# Fitting a helical minibinder to an alpha/beta hydrolase

A phenylalanine on a loop of this gammaproteobacterial alpha/beta hydrolase offered its ring to both helices of a 75-residue minibinder. Polar loop residues and charged helical side chains lay nearby.

Target sequence: MRLLFLAGIGNSGAGHWQREWFLESDNASWVEHTDWDNPVMEEWLADLEAALDNIDGPVTVIAHSMGCLLFTEWLRRCEHRKVAAALLVAFPDVFSPVFPPQAHNFSNLKTKQACCPAIVITSDNDPYGSAEHAAKQAEALQATIYNIGPVGHINANSGLGNWPEGKAYLTTLIDSVS

Starting binder: PPLTPEERRAQIANILLLMEARDETFAEEMRDLERKVAASGGEMSDDQEDELDFIVDDHADQMEELEEMLEERLQ

A model of the two together, with the target as the first chain:
Amino acid sequence: MRLLFLAGIGNSGAGHWQREWFLESDNASWVEHTDWDNPVMEEWLADLEAALDNIDGPVTVIAHSMGCLLFTEWLRRCEHRKVAAALLVAFPDVFSPVFPPQAHNFSNLKTKQACCPAIVITSDNDPYGSAEHAAKQAEALQATIYNIGPVGHINANSGLGNWPEGKAYLTTLIDSVS
Amino acid sequence: PPLTPEERRAQIANILLLMEARDETFAEEMRDLERKVAASGGEMSDDQEDELDFIVDDHADQMEELEEMLEERLQ
């Protein structure tokens, strides 16, 4: 199973659990964007489609923050192909007071049911998206949801390192589709 | 809890940005569909007609929700 990483604004650099998982995997791809700080939904969607075109087998999507919104745009607008499972971490709320204004071109309010088994991971105190918001997204996706406690935006500052608990969720998800 | 005046202004600004983004997205989705129809010889297939209906209905539904949210904050 190939892992396909969808990072959020600013990319996921050193110390972020996504980067740690990517560096530890020998079968992973990262969706690259030209401008990580000023996302353009149409460009990010095209980047995801191009990454999928270059992969022959099924993928498990591993998304964080804006990567979750990229996944929901893909569900709404694209032919569903190659994505066998999705792990969606720290779902932002476009109505959050701290949502980046430059990211509002990700404007979809209507989340479709996932094309695949999905797990949503939320925290108690994410300023970009509440646990209640994540629960509504999981319900719409028909995904399983887990709350991992008061760890903020589930990013490098959350202190997760390579996040062993998250790897267990990923393993469970991959096993369910194998 | 009730919004502060600053929080309410920020939400109004966010809703207005989302309305503008929805119009841009709608325009782009319509252009993409037009290109697909032209590439297929200029006649819409049943699947392309369904896509058109989705694009139109989705835009109307999402704009209506944003308009309601905006009205709530302007009261």
């Amino acid at each position: 199973m190939r892992l396909l990483f969808l990072a959020g604004i600013g990319n996921s650099g050193a110390g972020h659990w996504q980067r740690e998982w990517f560096l530890e995997s020998d079968n992973a791809s990262w969706v690259e964007h030209t401008d990580w700080d000023n996302p353009v939904m149409e460009e990010w969607l095209a980047d995801l489609e191009a990454a999928l075109d270059n992969i022959d087998g099924p993928v498990t999507v591993i998304a964080h923050s804006m990567g979750c919104l990229l996944f929901t745009e893909w569900l709404r607008r694209c032919e569903h192909r190659k994505v066998a499972a999705a792990l969606l971490v720290a779902f932002p709320d476009v109505f959050s007071p701290v949502f980046p204004p430059q990211a509002h071109n990700f404007s979809n309010l209507k989340t479709k049911q996932a094309c695949c088994p999905a797990i949503v991971i939320t925290s108690d105190n994410d300023p970009y998206g509440s646990a209640e918001h994540a629960a509504k997204q999981a319900e719409a996706l028909q995904a399983t949801i887990y709350n991992i406690g008061p760890v903020g935006h589930i990013n490098a500052n959350s202190g997760l390192g390579n996040w062993p608990e998250g790897k267990a969720y990923l393993t469970t998800l991959i096993d369910s589709v194998s | 809890p009730p919004l502060t005046p600053e929080e309410r202004r920020a939400q109004i600004a966010n809703i207005l940005l989302l309305m503008e983004a929805r119009d841009e997205t709608f325009a782009e989705e319509m252009r993409d569909l037009e290109r697909k129809v032209a590439a297929s010889g200029g006649e819409m297939s049943d699947d392309q007609e369904d896509e058109l209906d989705f694009i139109v209905d989705d835009h109307a539904d999402q704009m209506e929700e944003l308009e309601e949210m905006l009205e709530e904050r302007l009261q």

All structures and binding outcomes here were computer predictions, not measurements. Each step changed the current lead, the best design so far, and was compared with it.

## Around Phe95 and the arginine pair

The first step changed binder Ile15 to Trp, Glu29 to Lys and Glu65 to His. Ile15 had rested on target Phe95, while Glu29 formed salt bridges with Arg76 and Arg77, and Glu65 with Lys110. Predicted affinity decreased sharply, and the complex could not be modelled reliably. Lysine beside the arginines may have been repelled, though the other changes could also have contributed.

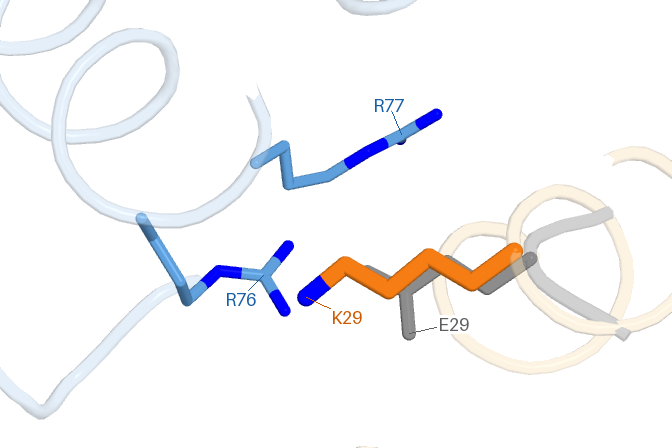
Glu29 to Lys near target Arg76 and Arg77, overlaid on the earlier design's pose, with the old side chain gray, the new one orange and target residues blue. Each close-up shows one of several predicted models, with close polar atoms joined by dashes; the text goes by what most predictions agree on, which may be fewer bonds.

Next came binder Leu18 to Met, Glu29 to Ile and Leu66 to Phe. Leu18 had nestled against target Val94, Phe95, His104 and Ser107, Leu66 against Phe95 and Leu109, and Glu29 against the arginines. Predicted binding was reduced, with no dependable placement of the binder. Both leucine replacements were hydrophobic, so shape or the lost charge may have mattered.

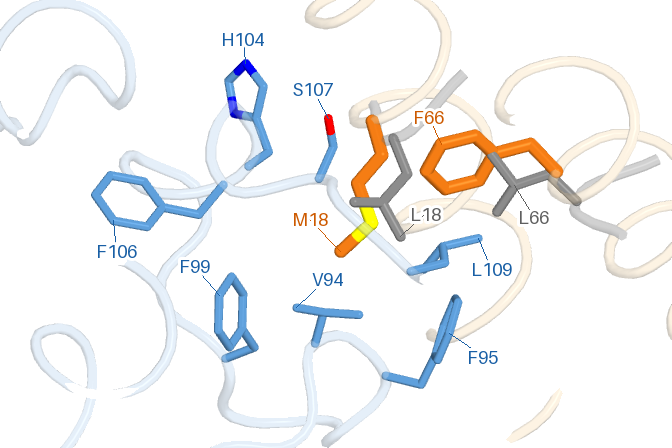
Leu18 to Met and Leu66 to Phe, with target Val94, Phe95, His104 and Leu109.

Binder Leu18 to Asp and Glu29 to Asp revisited those sites, together with Gln62 to Arg. Gln62 had hydrogen-bonded to target Asn108 and the Leu109 backbone. The combination was expected to hurt greatly. No clear binding mode emerged, but burying a carboxylate against Val94 and Phe95 would probably be costly.

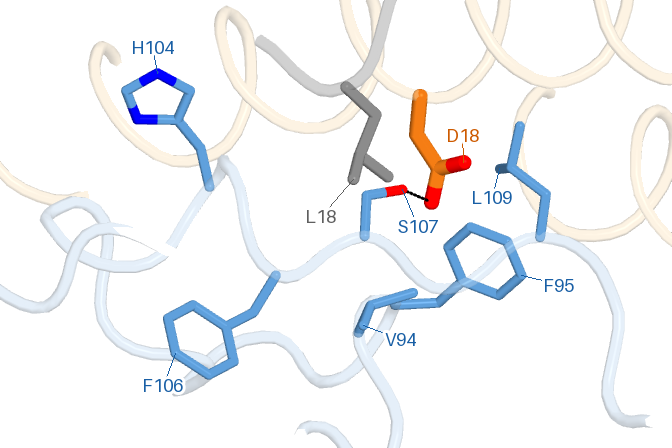
Leu18 to Asp among target Val94, Phe95, His104 and Ser107.

Binder Asn14, which lay against target His104, was then changed to His alone. Predicted affinity decreased. The histidine hydrogen-bonded to the Val94 backbone and touched Phe99, contacts that did not explain the decline.

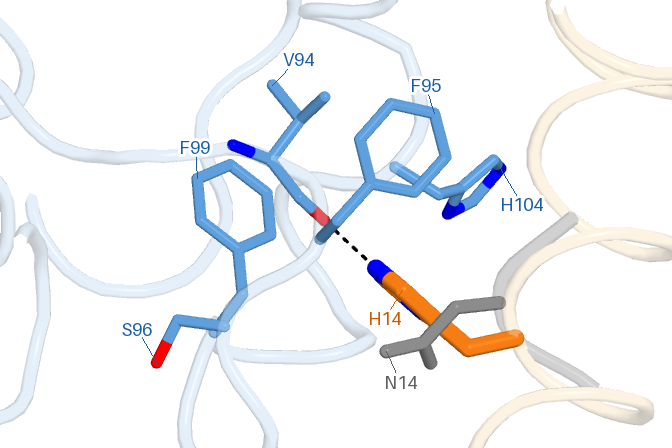
Asn14 to His near target Val94, Phe99 and His104.

## The polar loop and its charged neighbors

The following step made binder Ala21 to Lys, Asp58 to Tyr and Glu65 to Leu. Ala21 had grazed target His104, Asn105 and Ser107, and the acids had paired with Arg76 and Lys110, respectively. Predicted binding was greatly reduced, and the binder's position became uncertain. Lost salt bridges or crowding by lysine could have been responsible.

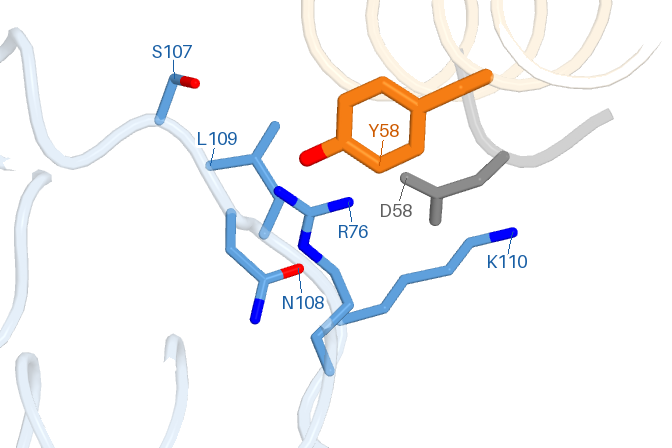
Asp58 to Tyr near target Arg76 and Lys110.

On the binder's first helix, Thr25 to Asn, Glu28 to Leu and Glu29 to Gln came together. Thr25 had only brushed the target, Glu28 had sat near the like-charged target Glu42, and Glu29 had paired with the arginines. Predicted binding was improved, and this became the current lead. Asn25 hydrogen-bonded to the Asn105 backbone and Gln29 to Glu42, while Leu28 made no consistent contact. New hydrogen bonds and less repulsion plausibly outweighed the lost salt bridges, although no change was tested alone.

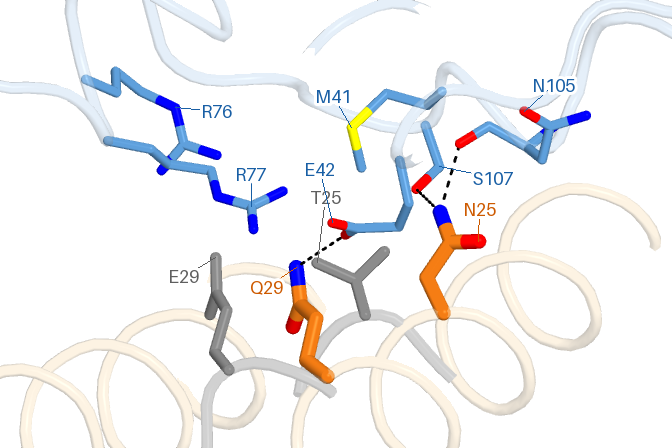
Glu29 to Gln and Thr25 to Asn, with target Glu42, Arg76, Arg77 and Asn105.

Binder Asn14 to Phe, Asp58 to Glu and Gln62 to Ile followed. In the current lead, Asn14 hydrogen-bonded to target His104 and the Val94 and Phe95 backbone, Asp58 paired with Arg76, and Gln62 bonded to Asn108 and Leu109. Predicted affinity fell steeply, leaving no trustworthy complex. Neither phenylalanine nor isoleucine could supply side-chain hydrogen bonds, a likely cause.

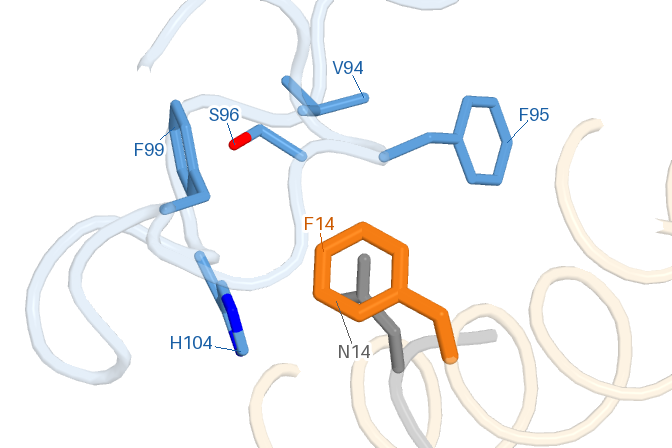
Asn14 to Phe beside target Val94, Phe95 and His104.

Another step combined binder Ala21 to Gly, Asp61 to Glu and Gln62 to Asn. Ala21 now pressed on target His104, Asp61 had no steady partner, and Gln62 held Asn108 and Leu109. This set was expected to hurt. All the new residues merely skimmed the target. Binder Leu17 gained contact with Pro101 and Glu24 bonded to His104, but the hydrogen bonds from positions 22 and 62 disappeared, perhaps tipping the balance.

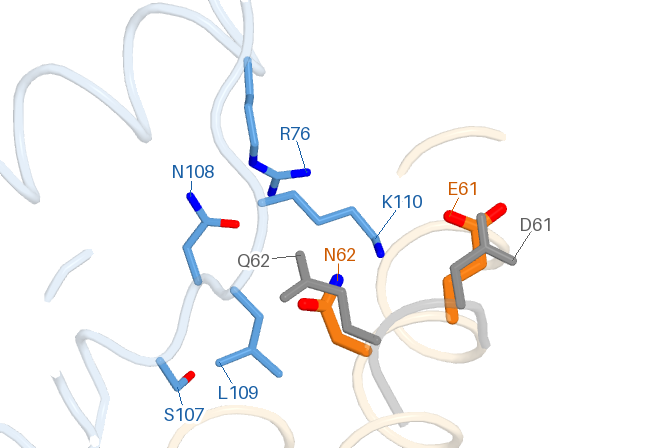
Gln62 to Asn and Asp61 to Glu near target Asn108, Leu109 and Lys110.

Binder Ala21 to Gly was then made alone, removing the methyl group that touched target His104. Predicted affinity increased greatly, and the variant became the current lead. Binder Leu17 again reached Pro101 and Glu24 bonded to His104, although Leu18 lost touch with that histidine. Glycine usually destabilizes helices, but here it probably let the helix settle better against the loop.

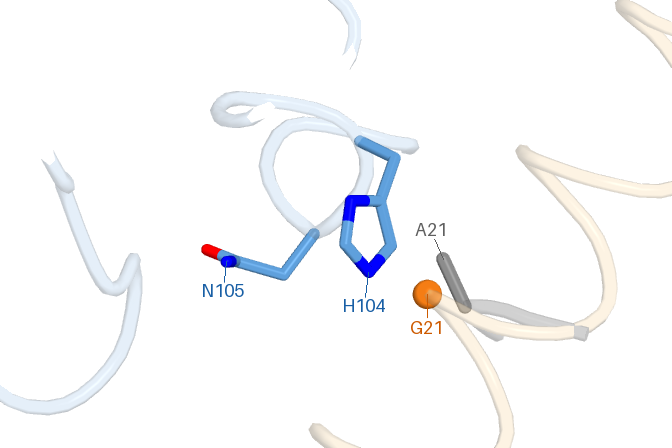
Ala21 to Gly facing target His104 and Asn105.

Binder Leu18 to Tyr, Glu24 to His and Leu28 to Arg came next. Leu18 had contacted target Val94, Phe95 and Ser107, Glu24 had bonded to His104, and Leu28 by now lay against Glu42. Predicted binding was much reduced, and no convincing arrangement was found. Tyrosine may have been too bulky, or the Glu24 bond may have been missed.

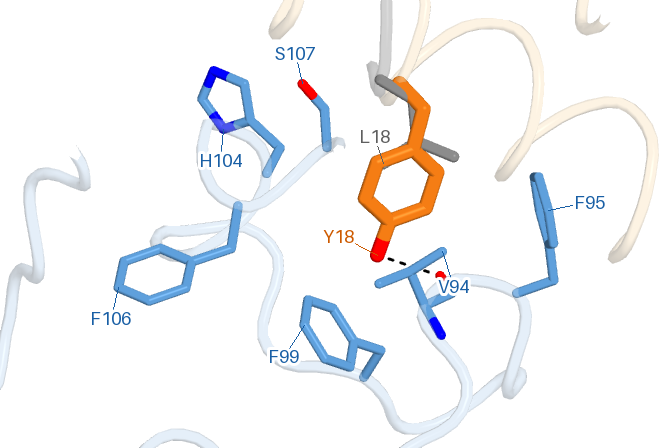
Leu18 to Tyr among target Val94, Phe95 and Ser107.

The next step changed binder Gly21 to Ser, Phe54 to Asp and Glu65 to Leu. Gly21 had lightly met the target's His104 loop, Phe54 had leaned on Arg77, and Glu65 on Leu109. These changes were expected to hurt badly. Without a reliable model the cause stayed open, though serine may have refilled the space that glycine had freed.

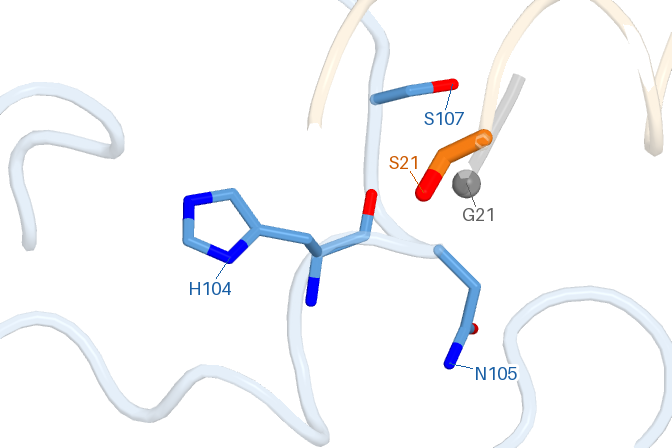
Gly21 to Ser near target His104, Asn105 and Ser107.

## The stretch from Ser107 to Lys110

Binder Gln62 to Asn was tested alone. The glutamine had bonded to target Asn108 and the Leu109 backbone while lying against Lys110. Predicted affinity decreased sharply. Asparagine kept only the backbone bond, and binder Arg22 came near the like-charged Arg76. A side chain one carbon shorter apparently could not reach Asn108.

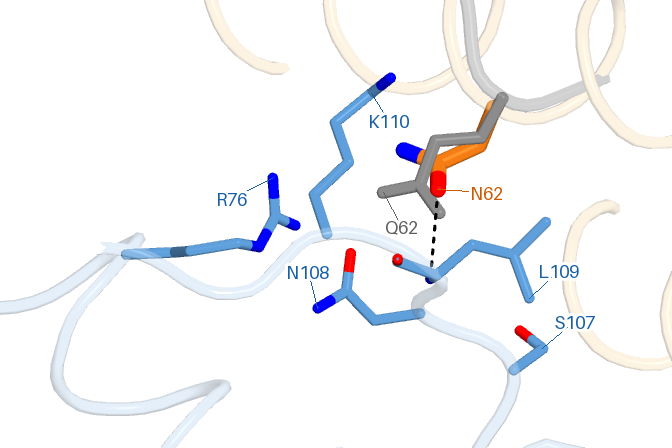
Gln62 to Asn beside target Asn108, Leu109 and Lys110.

The same Gln62 to Asn change was then joined by binder Asn14 to His and Arg22 to Gln. Asn14 had bonded to the target's Val94 backbone and touched Phe95, while Arg22 had scarcely reached Ser107 and Asn108. Predicted binding was essentially unchanged, so the current lead stayed. His14 kept those contacts and added Phe99, Gln22 hydrogen-bonded to Ser107, and Asn62 simply rested on Leu109. Binder Asp58 gained a salt bridge to Lys110 but approached Glu73. The accompanying changes seemed to offset the shorter residue 62, although their shares could not be separated.

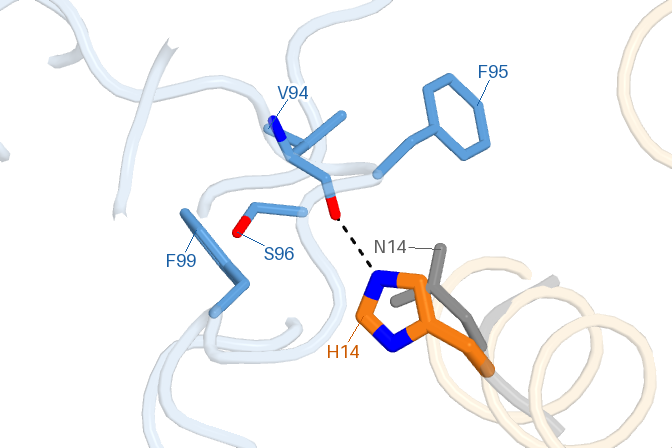
Asn14 to His with target Val94, Phe95 and Phe99.

Binder Asp61, which now formed a salt bridge with target Lys110, was changed to Glu. Predicted affinity stayed about level, and the change was not kept. The bridge persisted, presumably because the flexible lysine accommodated either length.

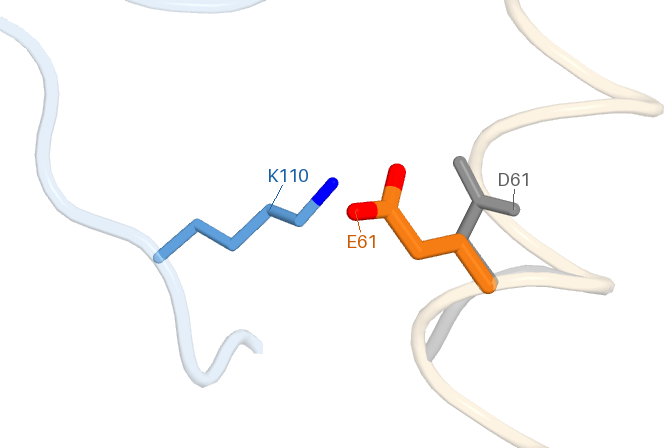
Asp61 to Glu beside target Lys110.

## Phe95 and Glu42

Binder Glu24 to Met, Leu28 to Glu and Leu66 to Gly altered residues touching, respectively, target His104, Glu42, and Phe95 with Leu109. Predicted binding was severely reduced, and the complex was poorly defined. A lost hydrogen bond, renewed repulsion and a gap in hydrophobic packing were all plausible causes.

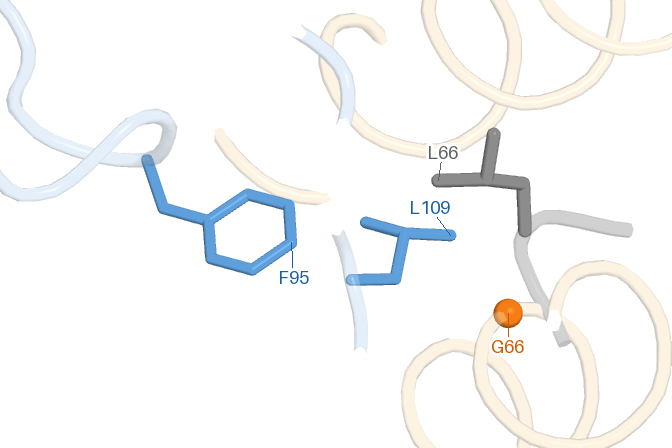
Leu66 to Gly near target Phe95 and Leu109.

Binder Asn14 to Leu, Ile15 to Leu and Gln29 to Arg were also tried together. Asn14 had bonded to the target's Val94 backbone, Ile15 had grazed Phe95, and Gln29 had bonded to Glu42. Predicted affinity dropped greatly. Both new leucines contacted Phe95, but binder Leu66 lost it. The hydrogen bonds from positions 14 and 29 vanished and Arg29 sat near the like-charged Arg77, losses that the new packing probably could not repay.

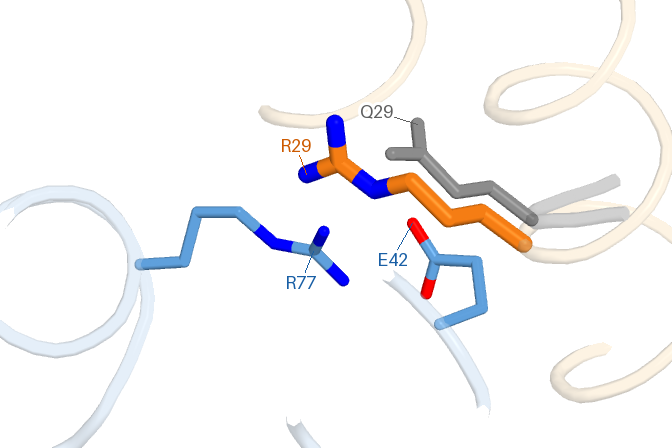
Gln29 to Arg beside target Glu42 and Arg77.

## What this target asks of a binder

The best design carried Ala21 to Gly, Thr25 to Asn, Glu28 to Leu and Glu29 to Gln. Its predicted binding was far better than the start's, with a confidently modelled interface.

Final binder: PPLTPEERRAQIANILLLMEGRDENFALQMRDLERKVAASGGEMSDDQEDELDFIVDDHADQMEELEEMLEERLQ

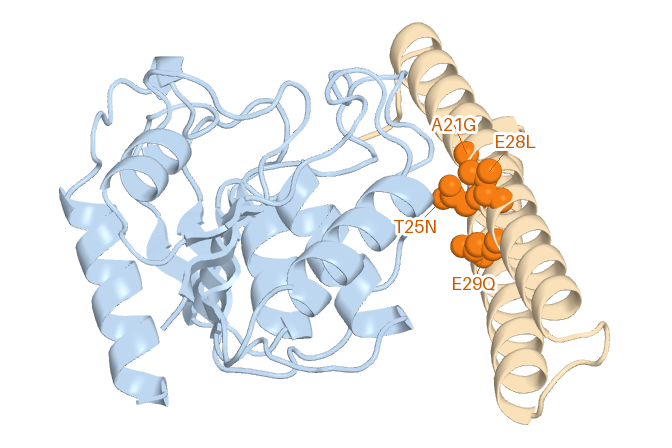
The final complex, target pale blue and binder pale orange, with side chains that differ from the start as orange spheres.

The predictions favored hydrophobic cover for target Phe95, supplied by binder Leu18, Leu66 and Met69. Along the target's His104 loop they favored glycine at binder position 21, with Leu17 against Pro101 and Glu24 bonded to His104.

Binder amides suited the polar sites: Asn14 at the target's Val94 backbone, Asn25 at the Asn105 backbone, Gln29 at Glu42, and the long Gln62 at Asn108 and Leu109. Binder acids at 58 and 61 met target Arg76 and Lys110, with Asp or Glu serving at 61.

The clearest warning in the predictions was against shortening binder Gln62 on its own. Less certainly, since the changes came in groups, they argued against replacing Leu18 or Leu66, adding bulk at 21, and placing hydrophobic residues at 14, an acid at 28 or a positive charge at 29.